Scientist: The binder covers a patch of loops on the target, where small alanines lie beside histidines, tyrosines and other polar residues. The target is a Xaa-Pro dipeptidyl-peptidase C-terminal domain-containing protein from Bacteroidota, and the binder is a helical minibinder of 79 residues.

The target sequence is: MALFKITVKNPMFRNGIRLEKGMSVQVVMISAAHYPLHYKNGEAIVDAFQRIWAVDLRKANAVNSAILEVVEIK

The starting binder is: SVAEDMAELDRIEDALHEAAILLEGRDFAGVARQLRIVERMLRRFRRRSTSRDAEVRNRLRNKEDYTRYLGRLLERWSQ

A model of the two together, with the target as the first chain:
């Protein structure tokens, strides 16, 4: 199991979706090889932001490294 | 078509998932072979696909980035 923290590093507003700098979620992946930004096109991240922040990252086109910072928590 | 591109991107994702499983099992030679397979699939996809669809392009970039990431992880774990 590998734990990751995903944080909005650049705020944005798109398609009615507002992301604020510092909004974050944590996701658990099977391992570091299942990098959350890439595995299943960021499905775990999208689901967590919808659950915690009620925002649709896909609609915001925000599932990318320009908007999100991904850090493994050891 | 977009549908055909999405299906091929799904196949590429499955191939990357296999590489991740091999890496978890520390089969480093297997990871290297699998990533070469993925790279060939990506080259073929880029030659064939003419889609301007934003989601197709985003998924392609995601698969390219993941391939590089697993390559770096392979180097790190095999040291």
């Amino acid at each position: 199991m590998a734990l990751f923290k995903i944080t909005v590093k650049n705020p944005m507003f798109r398609n009615g979706i507002r992301l604020e700098k510092g909004m974050s979620v944590q996701v658990v992946m099977i391992s570091a090889a299942h990098y959350p930004l890439h595995y299943k096109n960021g499905e775990a991240i999208v689901d967590a932001f919808q659950r915690i922040w009620a925002v649709d990252l896909r609609k915001a086109n925000a599932v990318n490294s320009a908007i999100l910072e991904v850090v493994e928590i050891k | 078509s977009v549908a055909e591109d999405m299906a091929e991107l799904d196949r590429i994702e499955d191939a990357l998932h296999e590489a991740a499983i091999l890496l978890e099992g520390r089969d480093f030679a297997g990871v290297a072979r699998q990533l070469r397979i993925v790279e060939r699939m990506l080259r073929r996809f880029r030659r064939r696909s003419t889609s301007r669809d934003a989601e197709v392009r985003n998924r392609l970039r995601n698969k390219e980035d993941y391939t590089r990431y697993l390559g770096r992880l392979l180097e790190r774990w095999s040291q």

How do the two meet?

Colleague: Binder helices 1 and 3 lie mainly against the target stretch from Ser31 to Asn41. The structures are computed, and every change in binding is a prediction rather than a measurement. Each step mutates the binder and is compared with the baseline, the best design so far.

Scientist: What does Glu24Met + Tyr69Met do, with one mutation on each of those helices?

Colleague: Predicted binding is much weaker. Glu24, on helix 1, hydrogen-bonds to target Ser31 and His34. Tyr69 bonds to the backbone of target Ala32 and rests against that residue and target Tyr35. Methionine is a poor hydrogen-bonding partner, which may explain the loss, but the variant cannot be placed reliably and neither mutation can be blamed alone.

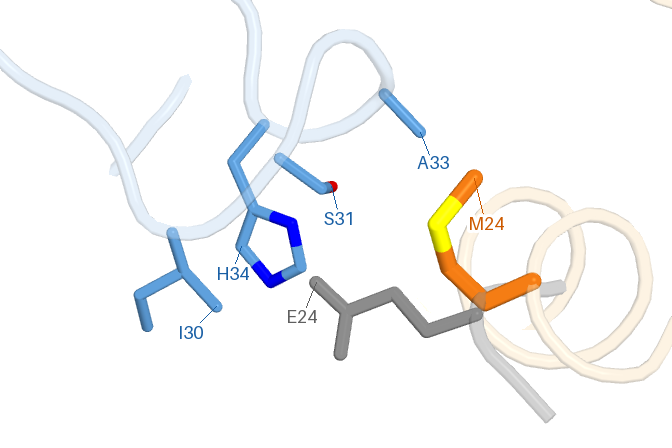
Glu24Met near target Ser31 and His34, with the old side chain gray, the new one orange and target residues blue. Dashes in these pictures mark polar contacts in a single prediction; only those that persist from model to model count as bonds in the text.

Scientist: And Tyr69Phe by itself?

Colleague: The modelled interaction gets weaker. Phenylalanine keeps the ring but lacks the hydroxyl that reaches the backbone of target Ala32. That suggests the bond matters, although the variant's position on the target is uncertain.

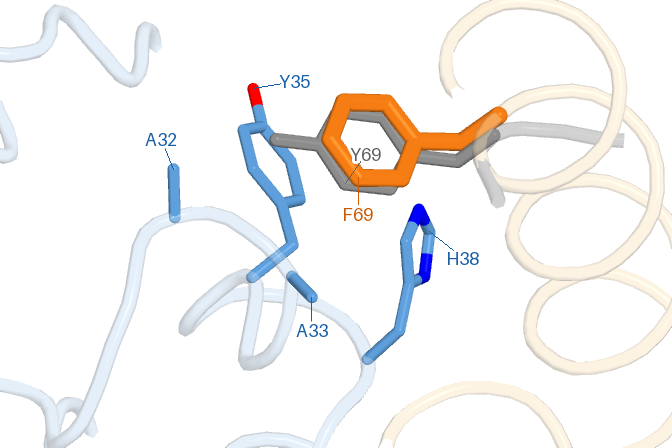
Tyr69Phe with target Ala32, Ala33, Tyr35 and His38.

Scientist: What about Asp65Tyr, on helix 3?

Colleague: It is expected to reduce affinity. Asp65 sits against target His38, and a large aromatic ring may not suit that spot. No dependable arrangement emerges for the variant, so its contacts are unknown.

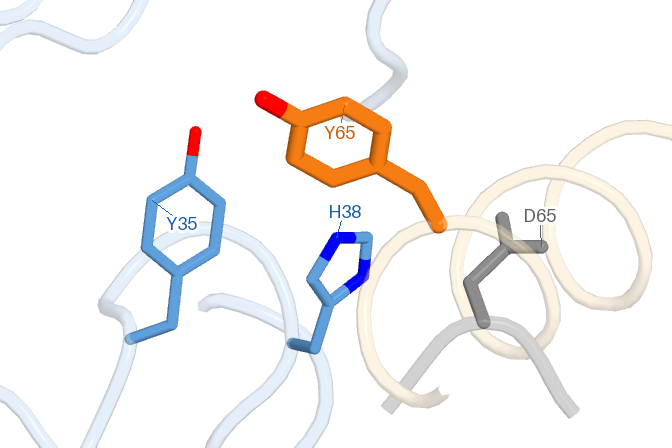
Asp65Tyr beside target Tyr35 and His38.

Scientist: How does His17Asp, on helix 1, fare?

Colleague: Predicted binding is stronger, and this becomes the baseline. Aspartate touches target Tyr39 just as histidine does. Elsewhere, binder Glu13 gains contact with target Asn41, while binder Glu24 loses its bond to target His34. These contacts do not clearly explain the gain, though a small, negative side chain may suit the neighbourhood of target Lys40.

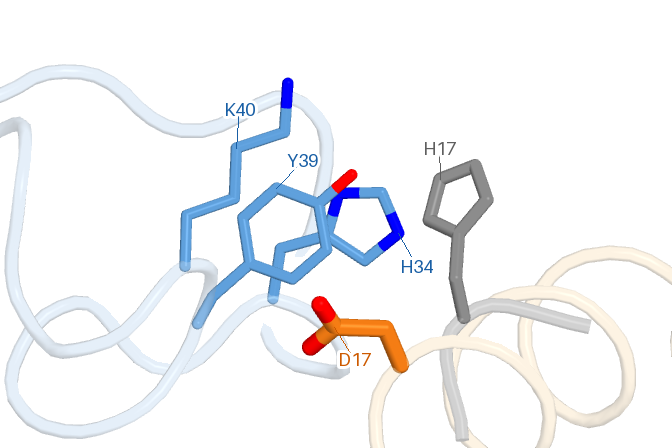
His17Asp with target His34, Tyr39 and Lys40.

Scientist: From there, what happens with Asp17Lys + Asp65Tyr?

Colleague: The modelled interaction gets far weaker. In the baseline, Asp17 touches target Tyr39 and Asp65 hydrogen-bonds to target Ser65; the variant has no trustworthy placement. A lysine might be repelled by target Lys40, but Asp65Tyr is already unfavorable in the starting design, so the shares are unclear.

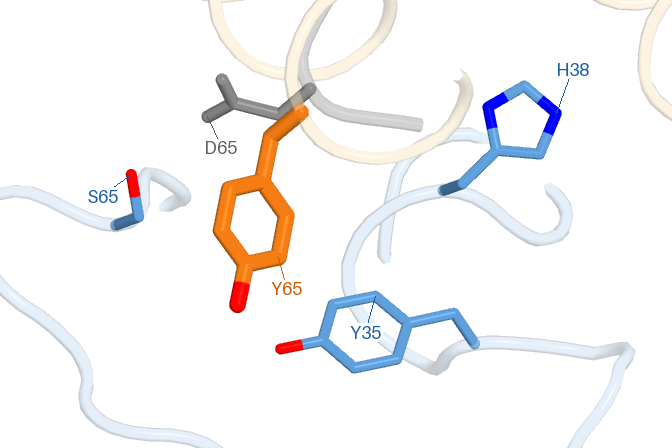
Asp65Tyr with target Tyr35, His38 and Ser65.

Scientist: What does Arg59Leu do on helix 3?

Colleague: Predicted binding is weaker. Either side chain only grazes target Asn41. Binder Lys63 gains a bond to that residue, but binder Glu24 and Asp65 lose theirs to target Ser31 and Ser65, respectively. The cost of exchanging a charge for a hydrophobic group seems indirect here.

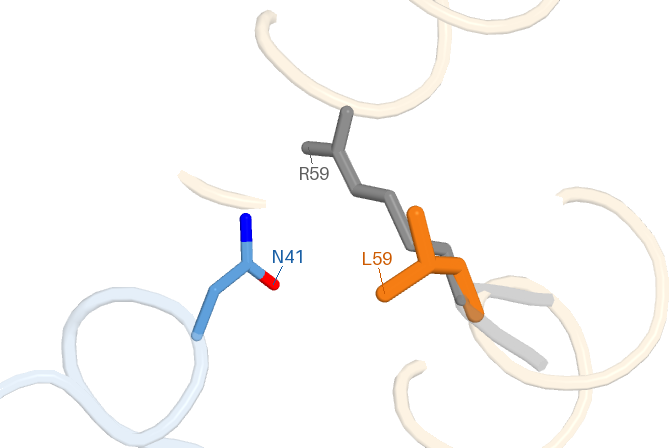
Arg59Leu beside target Asn41.

Scientist: Suppose the step is Glu24Val + Asn62Ser, on helices 1 and 3?

Colleague: That is expected to enhance affinity greatly, and both mutations join the baseline. Glu24's hydrogen bond to target Ser31 gives way to valine packing against target His34. Asn62 contacts target His38, Val63 and Asn64, whereas the shorter serine simply bonds to target His38.

Binder Ala20 and Tyr66 now meet target Tyr39, and binder Asp17 bonds to the backbone of target Lys40, while other contacts with target Asn64 and Ser65 disappear. Smaller side chains may let the helices settle onto the main loop, but the credit belongs to the pair.

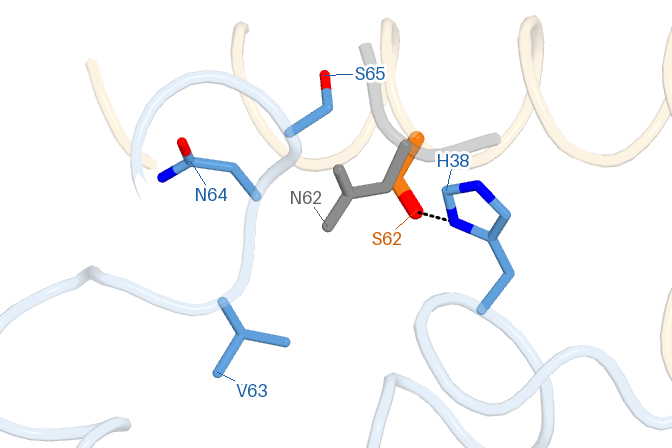
Asn62Ser with target His38, Val63, Asn64 and Ser65.

Scientist: How does Tyr69Phe behave on this baseline?

Colleague: Predicted binding is much weaker. The ring still lies against target Ala32 and Tyr35, and the only contact lost is the hydrogen bond to the backbone of that alanine. This points to the hydroxyl as an anchor that packing alone cannot replace.

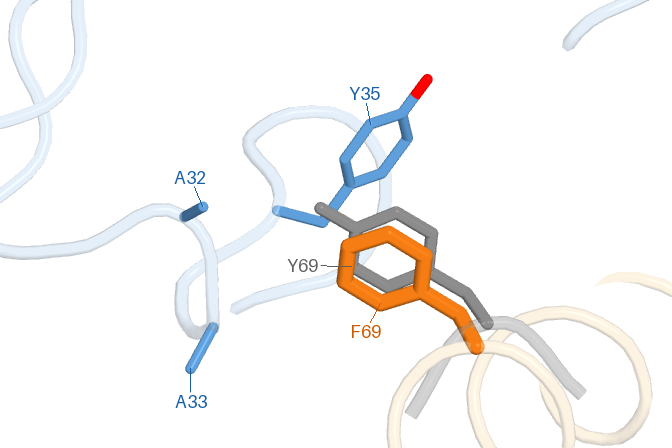
Tyr69Phe with target Ala32, Ala33 and Tyr35.

Scientist: And Tyr66Phe, about a turn away on the same helix?

Colleague: The modelled interaction gets far weaker. Tyr66 bonds to the backbone of target Ala33 and nestles among target Tyr35, His38 and Tyr39. Phenylalanine loses both the bond and the contact with target Tyr39, while binder Glu13 and Asp17 trade some contacts for target His38. This ring too seems to need a hydrogen-bond donor.

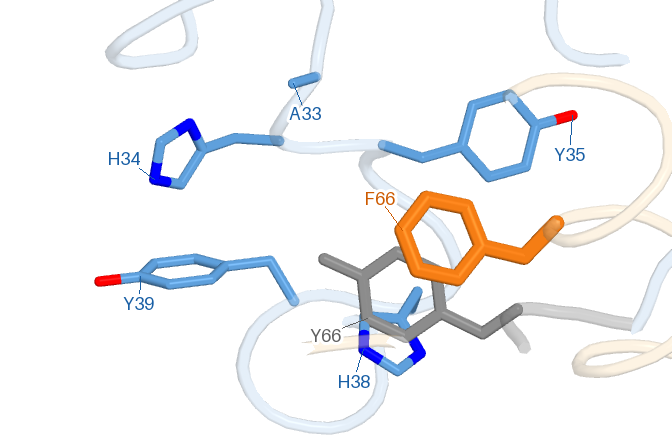
Tyr66Phe among target Ala33, Tyr35, His38 and Tyr39.

Scientist: What comes of Asp17Trp?

Colleague: It is expected to reduce affinity. Tryptophan lies against target Tyr39 and Lys40 but gives up aspartate's bond to that lysine's backbone. Binder Glu13, Ala20 and Val24 each lose a packing contact, although helix 3 gains bonds to target Asn41 and Asn61. The bulky ring may disturb how helix 1 sits.

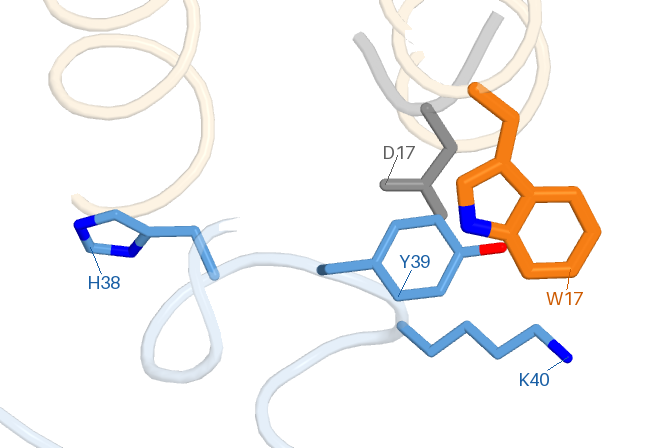
Asp17Trp with target His38, Tyr39 and Lys40.

Scientist: What about Trp77His, near the end of helix 3?

Colleague: Predicted binding is far weaker. Tryptophan touches target Ala33, while histidine makes no consistent contact. A broad, largely nonpolar ring probably covers the alanine's methyl group in a way the smaller, more polar one cannot.

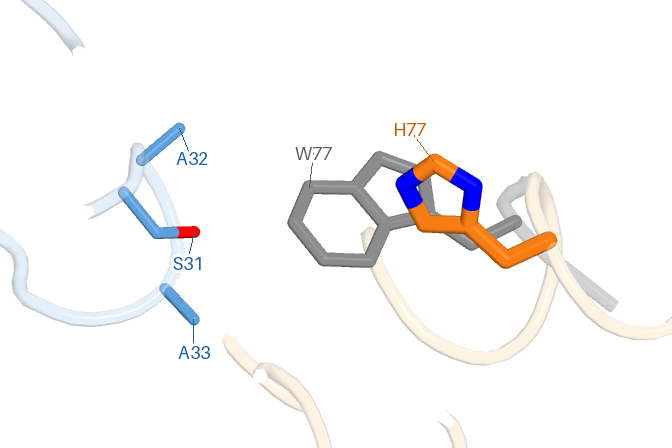
Trp77His near target Ser31, Ala32 and Ala33.

Scientist: How does Ala20Trp + Lys63Ser turn out?

Colleague: The modelled interaction gets much weaker. In the baseline, Ala20 on helix 1 rests against target Tyr39, and Lys63 on helix 3 only brushes target His38 and Asn41. Tryptophan may crowd a space suited to alanine, but the variant cannot be positioned with confidence, and the two effects are not separated.

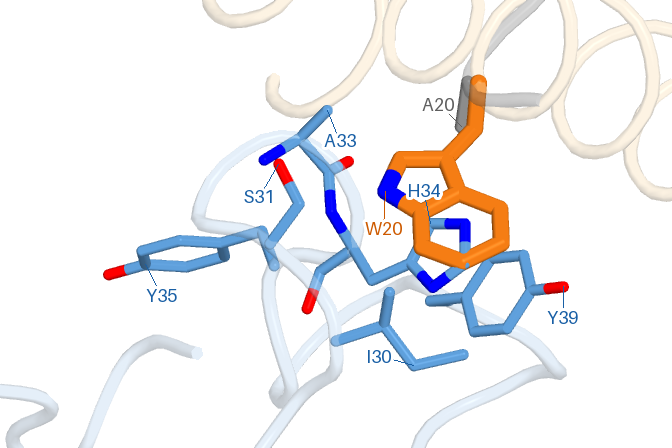
Ala20Trp, with the variant laid onto the earlier design's pose, near target Ala33, His34 and Tyr39.

Scientist: What does Tyr66Trp do?

Colleague: The modelled interaction gets stronger, so Trp66 enters the baseline. It keeps the bond to the backbone of target Ala33, presumably through its ring NH, and still meets target His38 and Tyr39, though not Tyr35. Helix 1 also adjusts: Glu13 switches from target Asn41 to the backbone of target Lys40, Asp17 leaves target Tyr39 and bonds to target His34, and Ala20 reaches target Ala33. A larger ring that still donates a hydrogen bond appears to fit well.

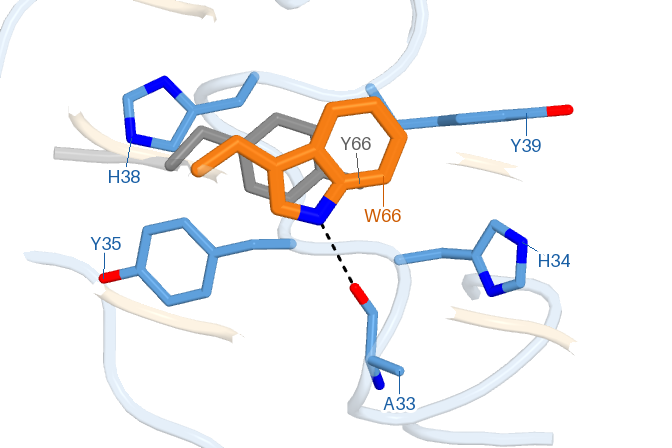
Tyr66Trp among target Ala33, His34, His38 and Tyr39.

Scientist: And Glu13Ser, on helix 1?

Colleague: Predicted binding is essentially unchanged, and the baseline keeps Glu13. Serine loses the bond to the backbone of target Lys40 and finds no lasting partner, and binder Lys63 loses its bond to the backbone of target His38. Those bonds apparently add little, perhaps because water can replace them.

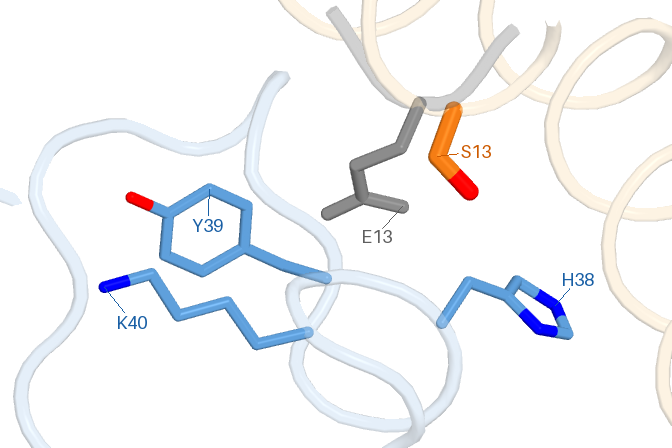
Glu13Ser near target His38, Tyr39 and Lys40.

Scientist: What happens with Lys63Gln?

Colleague: It is expected to enhance affinity and is carried forward. Lysine bonds to target Asn41 and the backbone of target His38, yet glutamine has no persistent contact. Binder Ser62 trades its bond to target His38 for packing against target Asn41, and binder Tyr69 gains contact with target His38. The contacts offer no clear explanation, though removing a positive charge may help neighbouring residues settle.

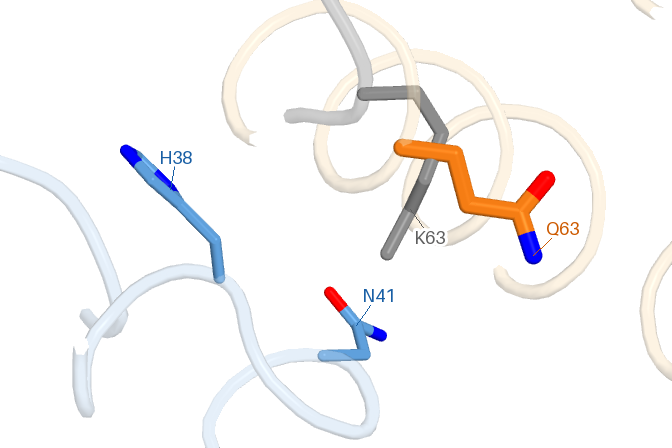
Lys63Gln beside target His38 and Asn41.

Scientist: With that in place, what does Trp66Tyr give?

Colleague: Predicted binding is weaker, so tryptophan stays. Both residues bond to the backbone of target Ala33, but tyrosine touches target Tyr35 in place of His34. Binder Asp17 moves from target His34 to Tyr39 and Lys40, binder Ala20 leaves target Ala33, and binder Glu13 loses its bond to target Lys40. Tryptophan's advantage may therefore involve the seating of helix 1.

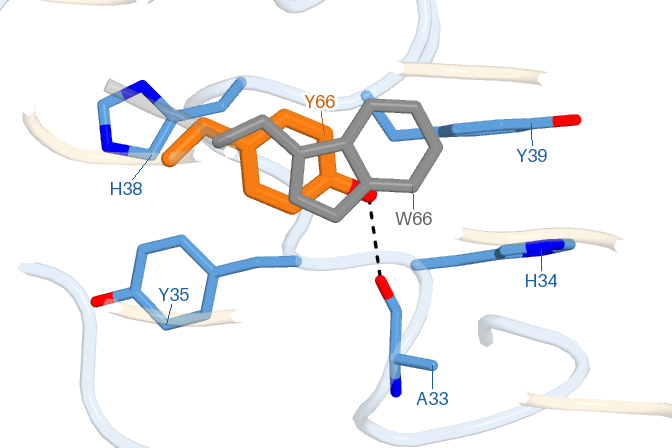
Trp66Tyr among target Ala33, His34, Tyr35, His38 and Tyr39.

Scientist: How does Asp65Thr fare?

Colleague: The modelled interaction gets much weaker. Threonine touches target His38 as aspartate does, but the binder shifts on the target. The lost charge, or a branched side chain less suited to a helix, could be responsible; the contact itself does not tell us.

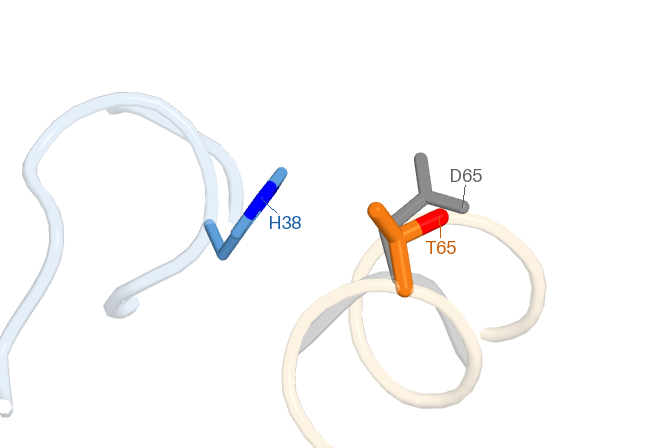
Asp65Thr beside target His38.

Scientist: Which design is best overall?

Colleague: The one carrying His17Asp + Glu24Val + Asn62Ser + Lys63Gln + Tyr66Trp. Its predicted binding is much stronger than the starting design's, and its interface is modelled with confidence.

Its sequence is: SVAEDMAELDRIEDALDEAAILLVGRDFAGVARQLRIVERMLRRFRRRSTSRDAEVRNRLRSQEDWTRYLGRLLERWSQ

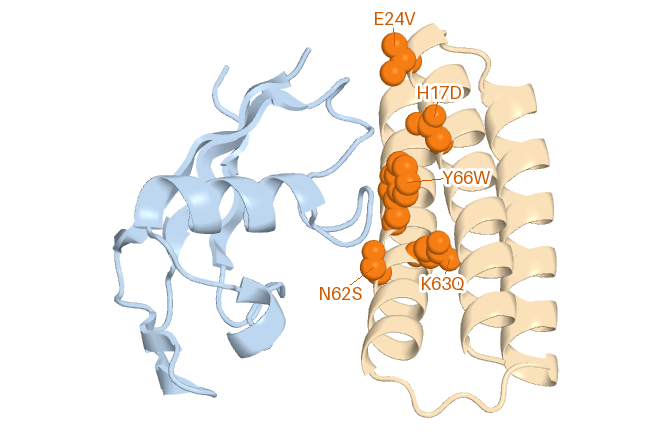
The whole final complex, with the target pale blue, the binder pale orange and the side chains that differ from the start as orange spheres.

Scientist: So what does this target want from a binder?

Colleague: The predictions favor aromatic side chains on helix 3 that both pack against the loop and hydrogen-bond to its backbone: Tyr69 to target Ala32, and Trp66, ahead of tyrosine, to target Ala33. They also favor keeping Trp77, Asp65 and Arg59. Binder Leu70 and Leu73 give target Ala33 nonpolar cover, though no step tests them.

Around that core, they favor aspartate at binder position 17, Val24 together with Ser62, and neutral glutamine over lysine at 63, while position 13 tolerates serine. Keeping Ala20 small looks prudent, although the evidence comes from a paired mutation. They count against phenylalanine at 66 or 69, which removes a backbone bond, and against tryptophan at 17, histidine at 77, and tyrosine or threonine at 65.